Biochemist: The target is a threonyl and alanyl tRNA synthetase/DHHA1 domain protein from Acidobacteriota, possibly just one domain of it: MTFNSVVTDIRLESRTGLVGTWLMSLDHTEFLPGSTGILEAVTRSGTRLEIPVTSVITDDDGVTWHVVEKPLAAGTDVTGRTG

The starting nanobody, numbered sequentially along its chain, is: EVQLVESGGGLVQPGGSLRLSCAASGFTLSDYGMSWVRQAPGKGLEWIGTIFYGGSTKYNPSLKSLVTISRDNSKNTLYLQMNSLRAEDTATYYCAAWEVDSGTGKLFGLLYWGQGTTVTVSS

Structural biologist: All the structures and binding effects here are computed, not measured.

Biochemist: How would you categorise the binder mutations D101G+F108H+L110M: affinity-enhancing, reducing or neutral?

Structural biologist: Predicted to be reducing, so the starting sequence remains the working design. Binder Phe108 rests against target Thr43, Leu49 and Thr76, and binder Leu110 against target Trp22 and Pro71. The variant has no reliable bound position. A more polar histidine may suit that largely nonpolar surface poorly, but this trial cannot separate the three mutations.

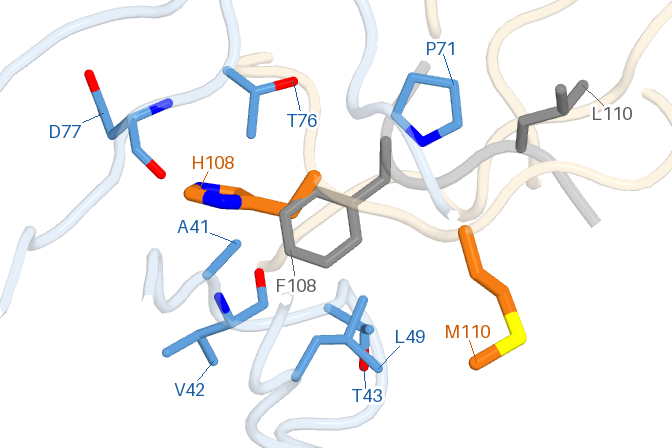
F108H+L110M near target Thr43, Leu49 and Pro71, with old side chains gray, new ones orange and target residues blue. Each close-up shows one of several predicted models, with close polar atoms joined by dashes; the discussion ignores those that don't recur across predictions.

Biochemist: Is S102E+G109H expected to enhance or reduce affinity?

Structural biologist: Expected to enhance it greatly, and this becomes the working design. Binder Gly109 only grazes target Pro71 and Leu72, whereas histidine reaches target Leu49, Ile51, Lys70 and Leu72. Binder Phe108 also gains contact with target Leu72. Position 102 makes no lasting contact either way, so the likelier explanation is that the ring fills space glycine leaves empty.

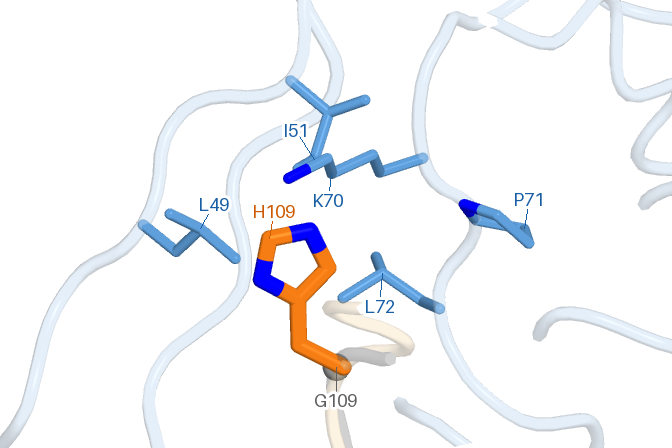
G109H beside target Leu49, Ile51, Lys70 and Leu72.

Biochemist: I only have budget for variants predicted to bind better. Does F108S qualify?

Structural biologist: It doesn't; predicted binding falls sharply. Binder Phe108, in CDR3, lies against target Ala41, Thr43, Leu49, Leu72 and Thr76, with a backbone hydrogen bond to target Ala73. Serine gives no convincing complex, probably because it is too small and polar to cover that patch.

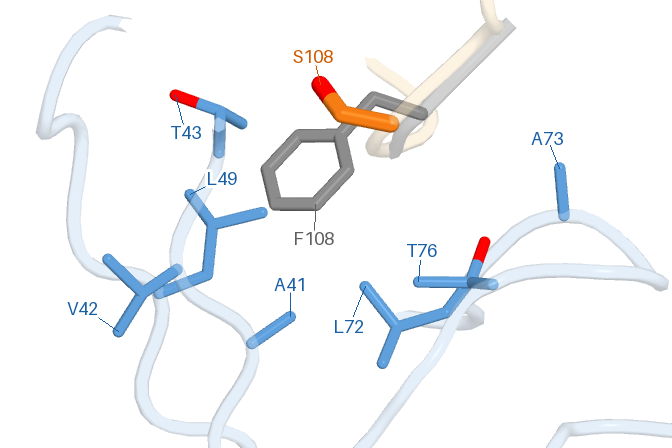
F108S among target Ala41, Thr43, Leu49, Leu72 and Thr76.

Biochemist: Which category fits T57I+G103E+H109K?

Structural biologist: Strongly affinity-reducing, by prediction, with no dependable binding arrangement. Binder Thr57 has no stable target contact, and Gly103 merely brushes target Arg44. I suspect flexible, charged lysine cannot reproduce the packing of binder His109, especially beside target Lys70, but it isn't tested alone.

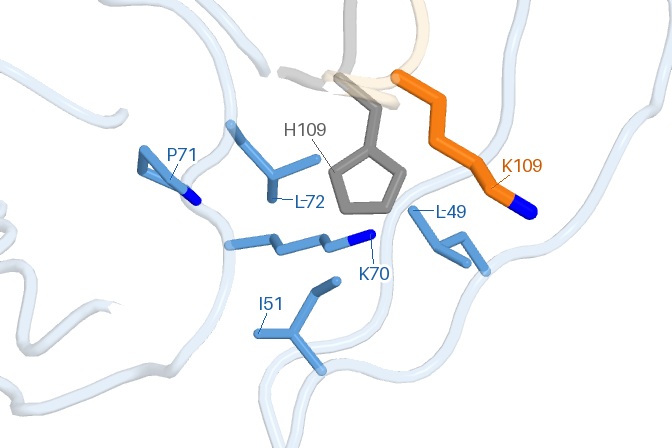
H109K, overlaid on the earlier pose, near target Leu49, Ile51 and Lys70.

Biochemist: Should T104H+L111S+Y112D raise or lower affinity?

Structural biologist: It is expected to lower it greatly. Binder Thr104 leans on target Arg44, while Leu111 hydrogen-bonds through its backbone to target Lys70, which binder Tyr112 skims. The variant cannot be placed with confidence. Serine retains the backbone groups, so altered loop shape is one possible cause.

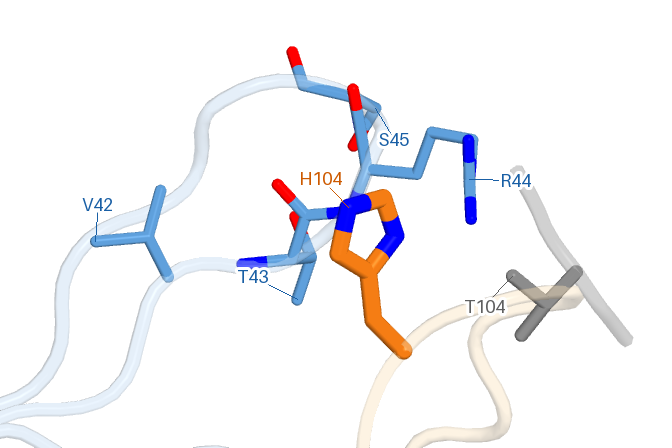
T104H, overlaid on the earlier pose, near target Thr43, Arg44 and Ser45.

Biochemist: Does L107M earn a place in my budget?

Structural biologist: No; modelled binding drops steeply. Binder Leu107 makes only glancing contact with target Ala73 and Thr76, yet the similarly hydrophobic methionine leaves no credible complex. The contacts don't explain such a large loss.

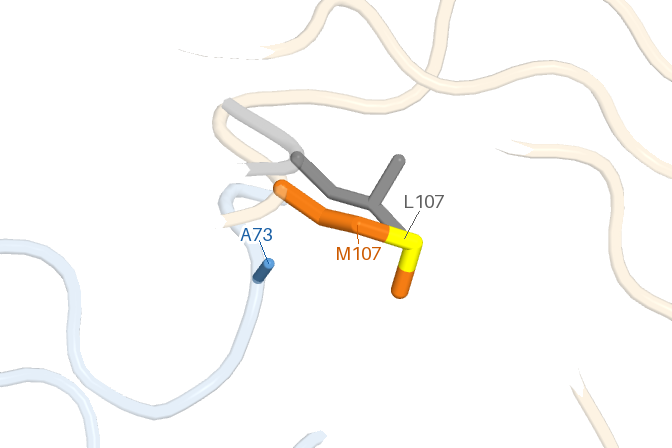
L107M beside target Ala73.

Biochemist: How would you classify L29I?

Structural biologist: Affinity-enhancing in the prediction, so it joins the working design. Neither leucine nor isoleucine at this CDR1 position holds a target contact. The different branching might adjust packing within the nanobody, but the interface offers no explanation.

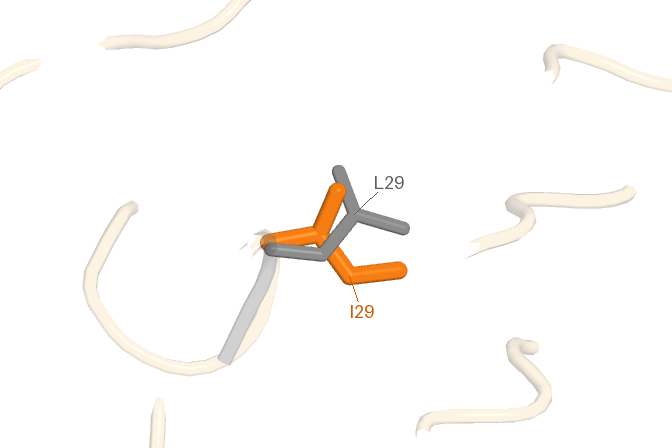
L29I, with no target residue close enough to draw.

Biochemist: Do you expect W98V to be enhancing or reducing?

Structural biologist: I expect it to be strongly reducing. Binder Trp98, early in CDR3, sits against target Ile10 and Ala73. With valine, no clear bound arrangement emerges. Its short side chain probably cannot span the space the indole occupies.

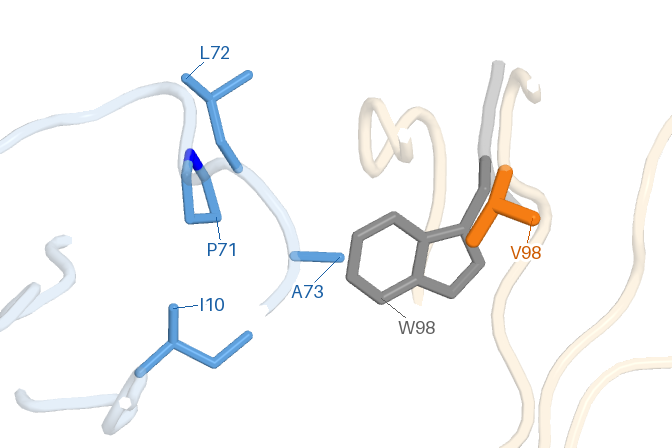
W98V near target Ile10, Pro71, Leu72 and Ala73.

Biochemist: Does G33A+G103E+G105E qualify for the budget?

Structural biologist: It qualifies; predicted binding goes up, and all three enter the working design. Where binder Gly103 hardly reaches target Arg44, glutamate forms a salt bridge with it and lies against both it and target Ser45. Binder positions 33 and 105 still lack steady contacts.

Elsewhere, binder Gln39 picks up target Leu12, binder Asp101 settles against target Arg44, and binder Leu45 regains a backbone hydrogen bond with target Ile10, although binder His109 loses target Ile51. Charge pairing is a plausible reason for the gain, though it isn't isolated. G103E also appears in the unfavorable trial with H109K, which suggests its companions cause that loss.

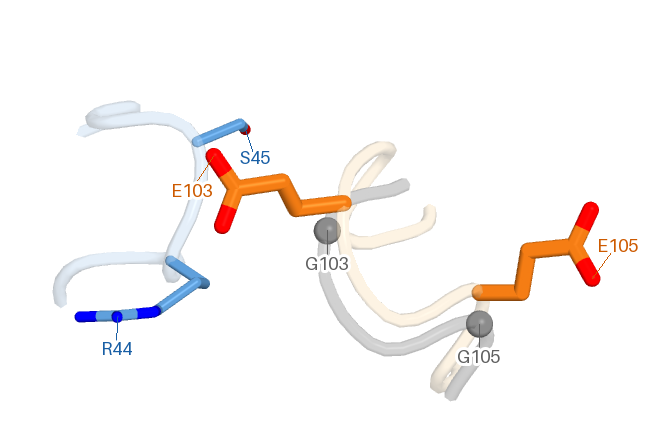
G103E+G105E with target Arg44 and Ser45.

Biochemist: Categorise H109A: enhancing, reducing or neutral?

Structural biologist: Computed to be reducing. Binder His109 contacts target Leu49, Lys70 and Leu72 and hydrogen-bonds to that lysine's backbone. Alanine only skims this surface, and binder Leu111 and Trp113 lose their contacts with target Lys70 too. This single mutation supports a contribution from histidine itself, perhaps including steadying its neighbours.

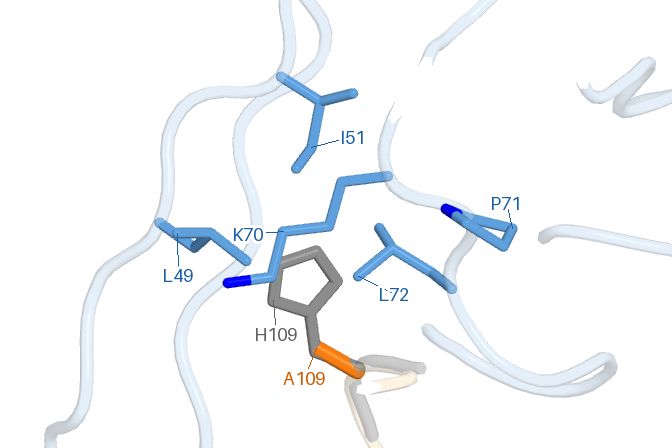
H109A beside target Leu49, Lys70, Pro71 and Leu72.

Biochemist: Which way is H109A+L111P+Y112N expected to move affinity?

Structural biologist: Far down, with no trustworthy complex predicted. Beyond losing histidine's packing, the binder acquires proline at position 111, whose backbone bonds to target Lys70, and loses a tyrosine that brushes the same lysine. The loss exceeds that of H109A alone. Proline may distort the backbone, though Y112N could contribute.

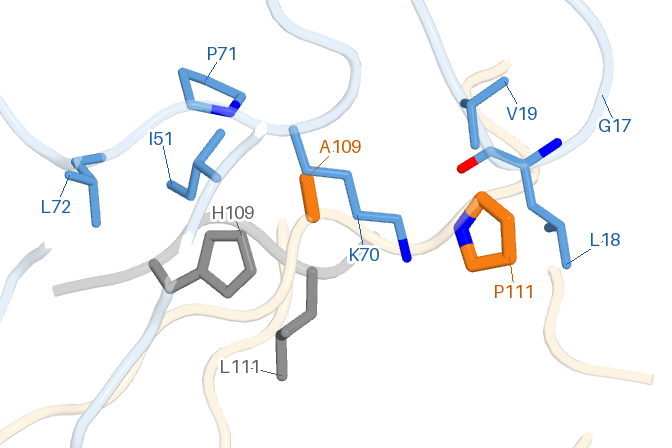
H109A+L111P, overlaid on the earlier pose, near target Val19, Ile51 and Lys70.

Biochemist: Would D101Y+H109V be worth my budget?

Structural biologist: No; computed binding is much weaker. Binder Asp101 nestles against target Thr43 and Arg44 and hydrogen-bonds to the target backbone at Arg44 and Ser45. Tyrosine probably cannot match that compact geometry, and valine cannot make histidine's side-chain hydrogen bond. The variant's placement is uncertain, and either mutation could be responsible.

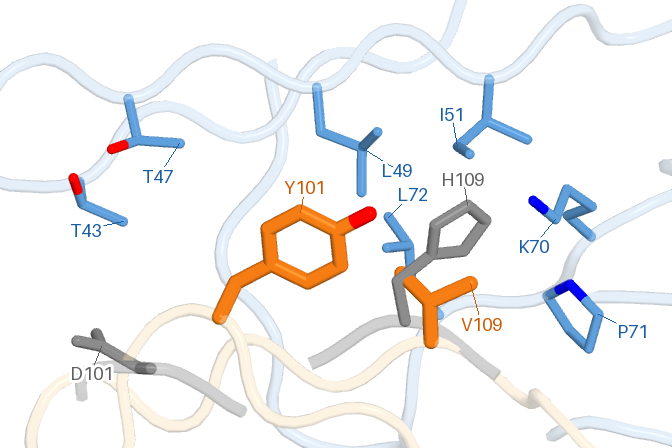
D101Y+H109V near target Thr43, Thr47, Leu49 and Lys70.

Biochemist: What category does L107K fall into?

Structural biologist: Predicted to be strongly affinity-reducing, with no reliable complex. Again, leucine's light contacts with target Ala73 and Thr76 don't account for it. Since neutral methionine also fares badly, charge alone is an unlikely cause; leucine's shape may help organise CDR3.

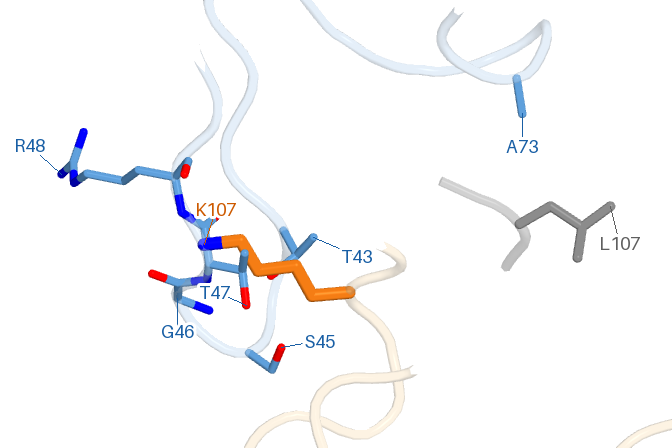
L107K, overlaid on the earlier pose, near target Thr43, Thr47, Arg48 and Ala73.

Biochemist: Is W98Y+E99L+F108D expected to enhance or reduce affinity?

Structural biologist: Expected to reduce it greatly, leaving the bound position unresolved. Binder Trp98 meets target Ala73, and Glu99 just reaches target Thr47. Putting aspartate on the largely nonpolar patch under binder Phe108 looks especially costly, consistent with F108S, but the other mutations may share the blame.

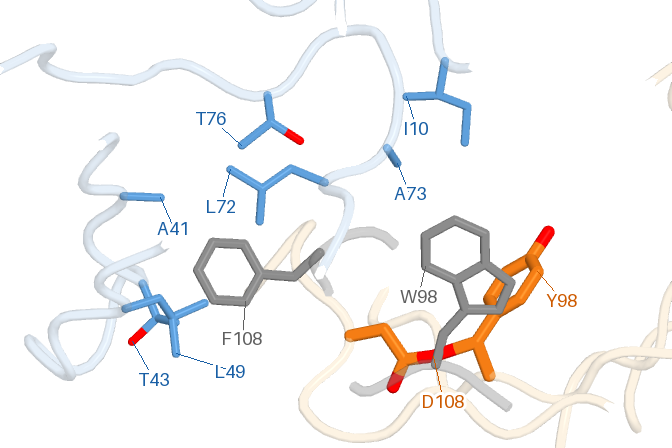
W98Y+F108D near target Ile10, Leu49, Leu72 and Ala73.

Biochemist: Does D101F+E103R+K106L meet my budget rule?

Structural biologist: It doesn't; predicted binding drops heavily, and no convincing complex forms. Phenylalanine cannot supply the hydrogen bonds of binder Asp101, and E103R replaces the salt-bridge partner of target Arg44 with a like charge. Binder Lys106 only grazes target Gly75, so I suspect the first two mutations more.

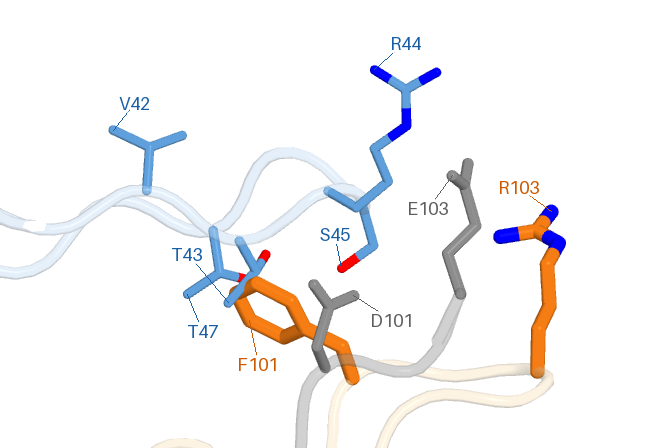
D101F+E103R, overlaid on the earlier pose, near target Thr43, Arg44 and Ser45.

Biochemist: How do you categorise D101G+H109W+Y112H?

Structural biologist: Strongly affinity-reducing as modelled, without a dependable placement. Glycine removes the side chain that bonds to target Arg44 and Ser45, tryptophan may be too bulky for histidine's site, and Y112H alters a faint contact with target Lys70. Their effects cannot be separated.

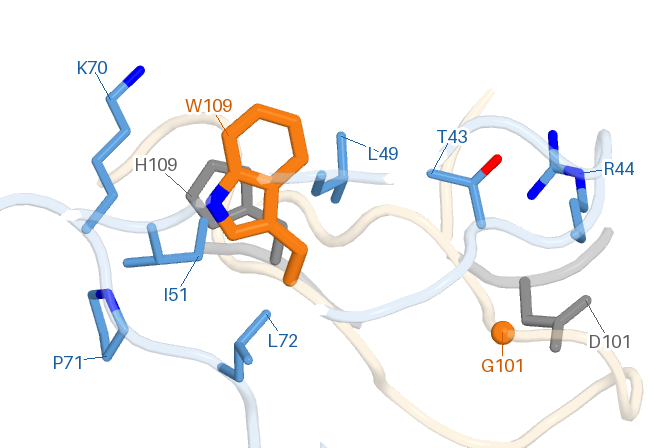
D101G+H109W near target Arg44, Leu49, Lys70 and Leu72.

Biochemist: Which design comes out best overall?

Structural biologist: The one carrying L29I+G33A+S102E+G103E+G105E+G109H. It has a confidently modelled interface and is predicted to bind far better than the start: EVQLVESGGGLVQPGGSLRLSCAASGFTISDYAMSWVRQAPGKGLEWIGTIFYGGSTKYNPSLKSLVTISRDNSKNTLYLQMNSLRAEDTATYYCAAWEVDEETEKLFHLLYWGQGTTVTVSS

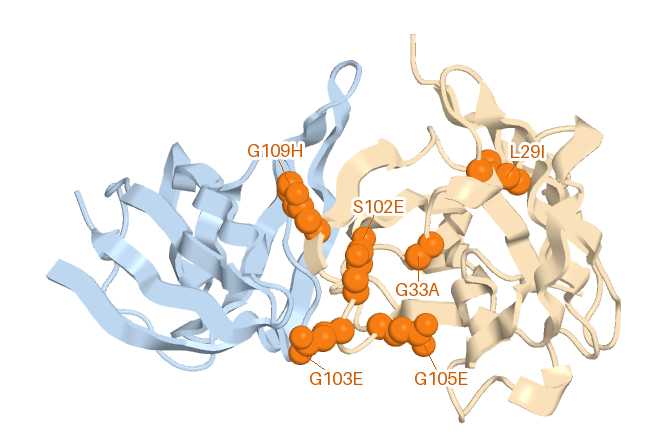
The whole final complex, with the target pale blue, the binder pale orange and side chains that differ from the start as orange spheres.

Biochemist: So what does this target want from a binder?

Structural biologist: The predictions favor a CDR3 with large aromatics at Trp98 and Phe108, and a histidine at 109 that both packs and hydrogen-bonds. They also favor acidic residues, binder Asp101 and Glu103, facing the target's Arg44 and Ser45 loop.

The backbone of binder Phe108, Leu110 and Leu111 bonds to target Ala73, Pro71 and Lys70, respectively. Hydrophobic binder Leu110 joins framework Leu45 and Trp113 against target Trp22, while other framework residues meet target Leu12 and Arg15, though no trial mutates those framework positions.

The predictions argue against shrinking binder residues 98, 108 or 109, or replacing Leu107 despite its sparse contacts. Less certainly, because the evidence comes from combined mutations, they disfavor losing Asp101, positive charge at 103 or 109, and proline at 111.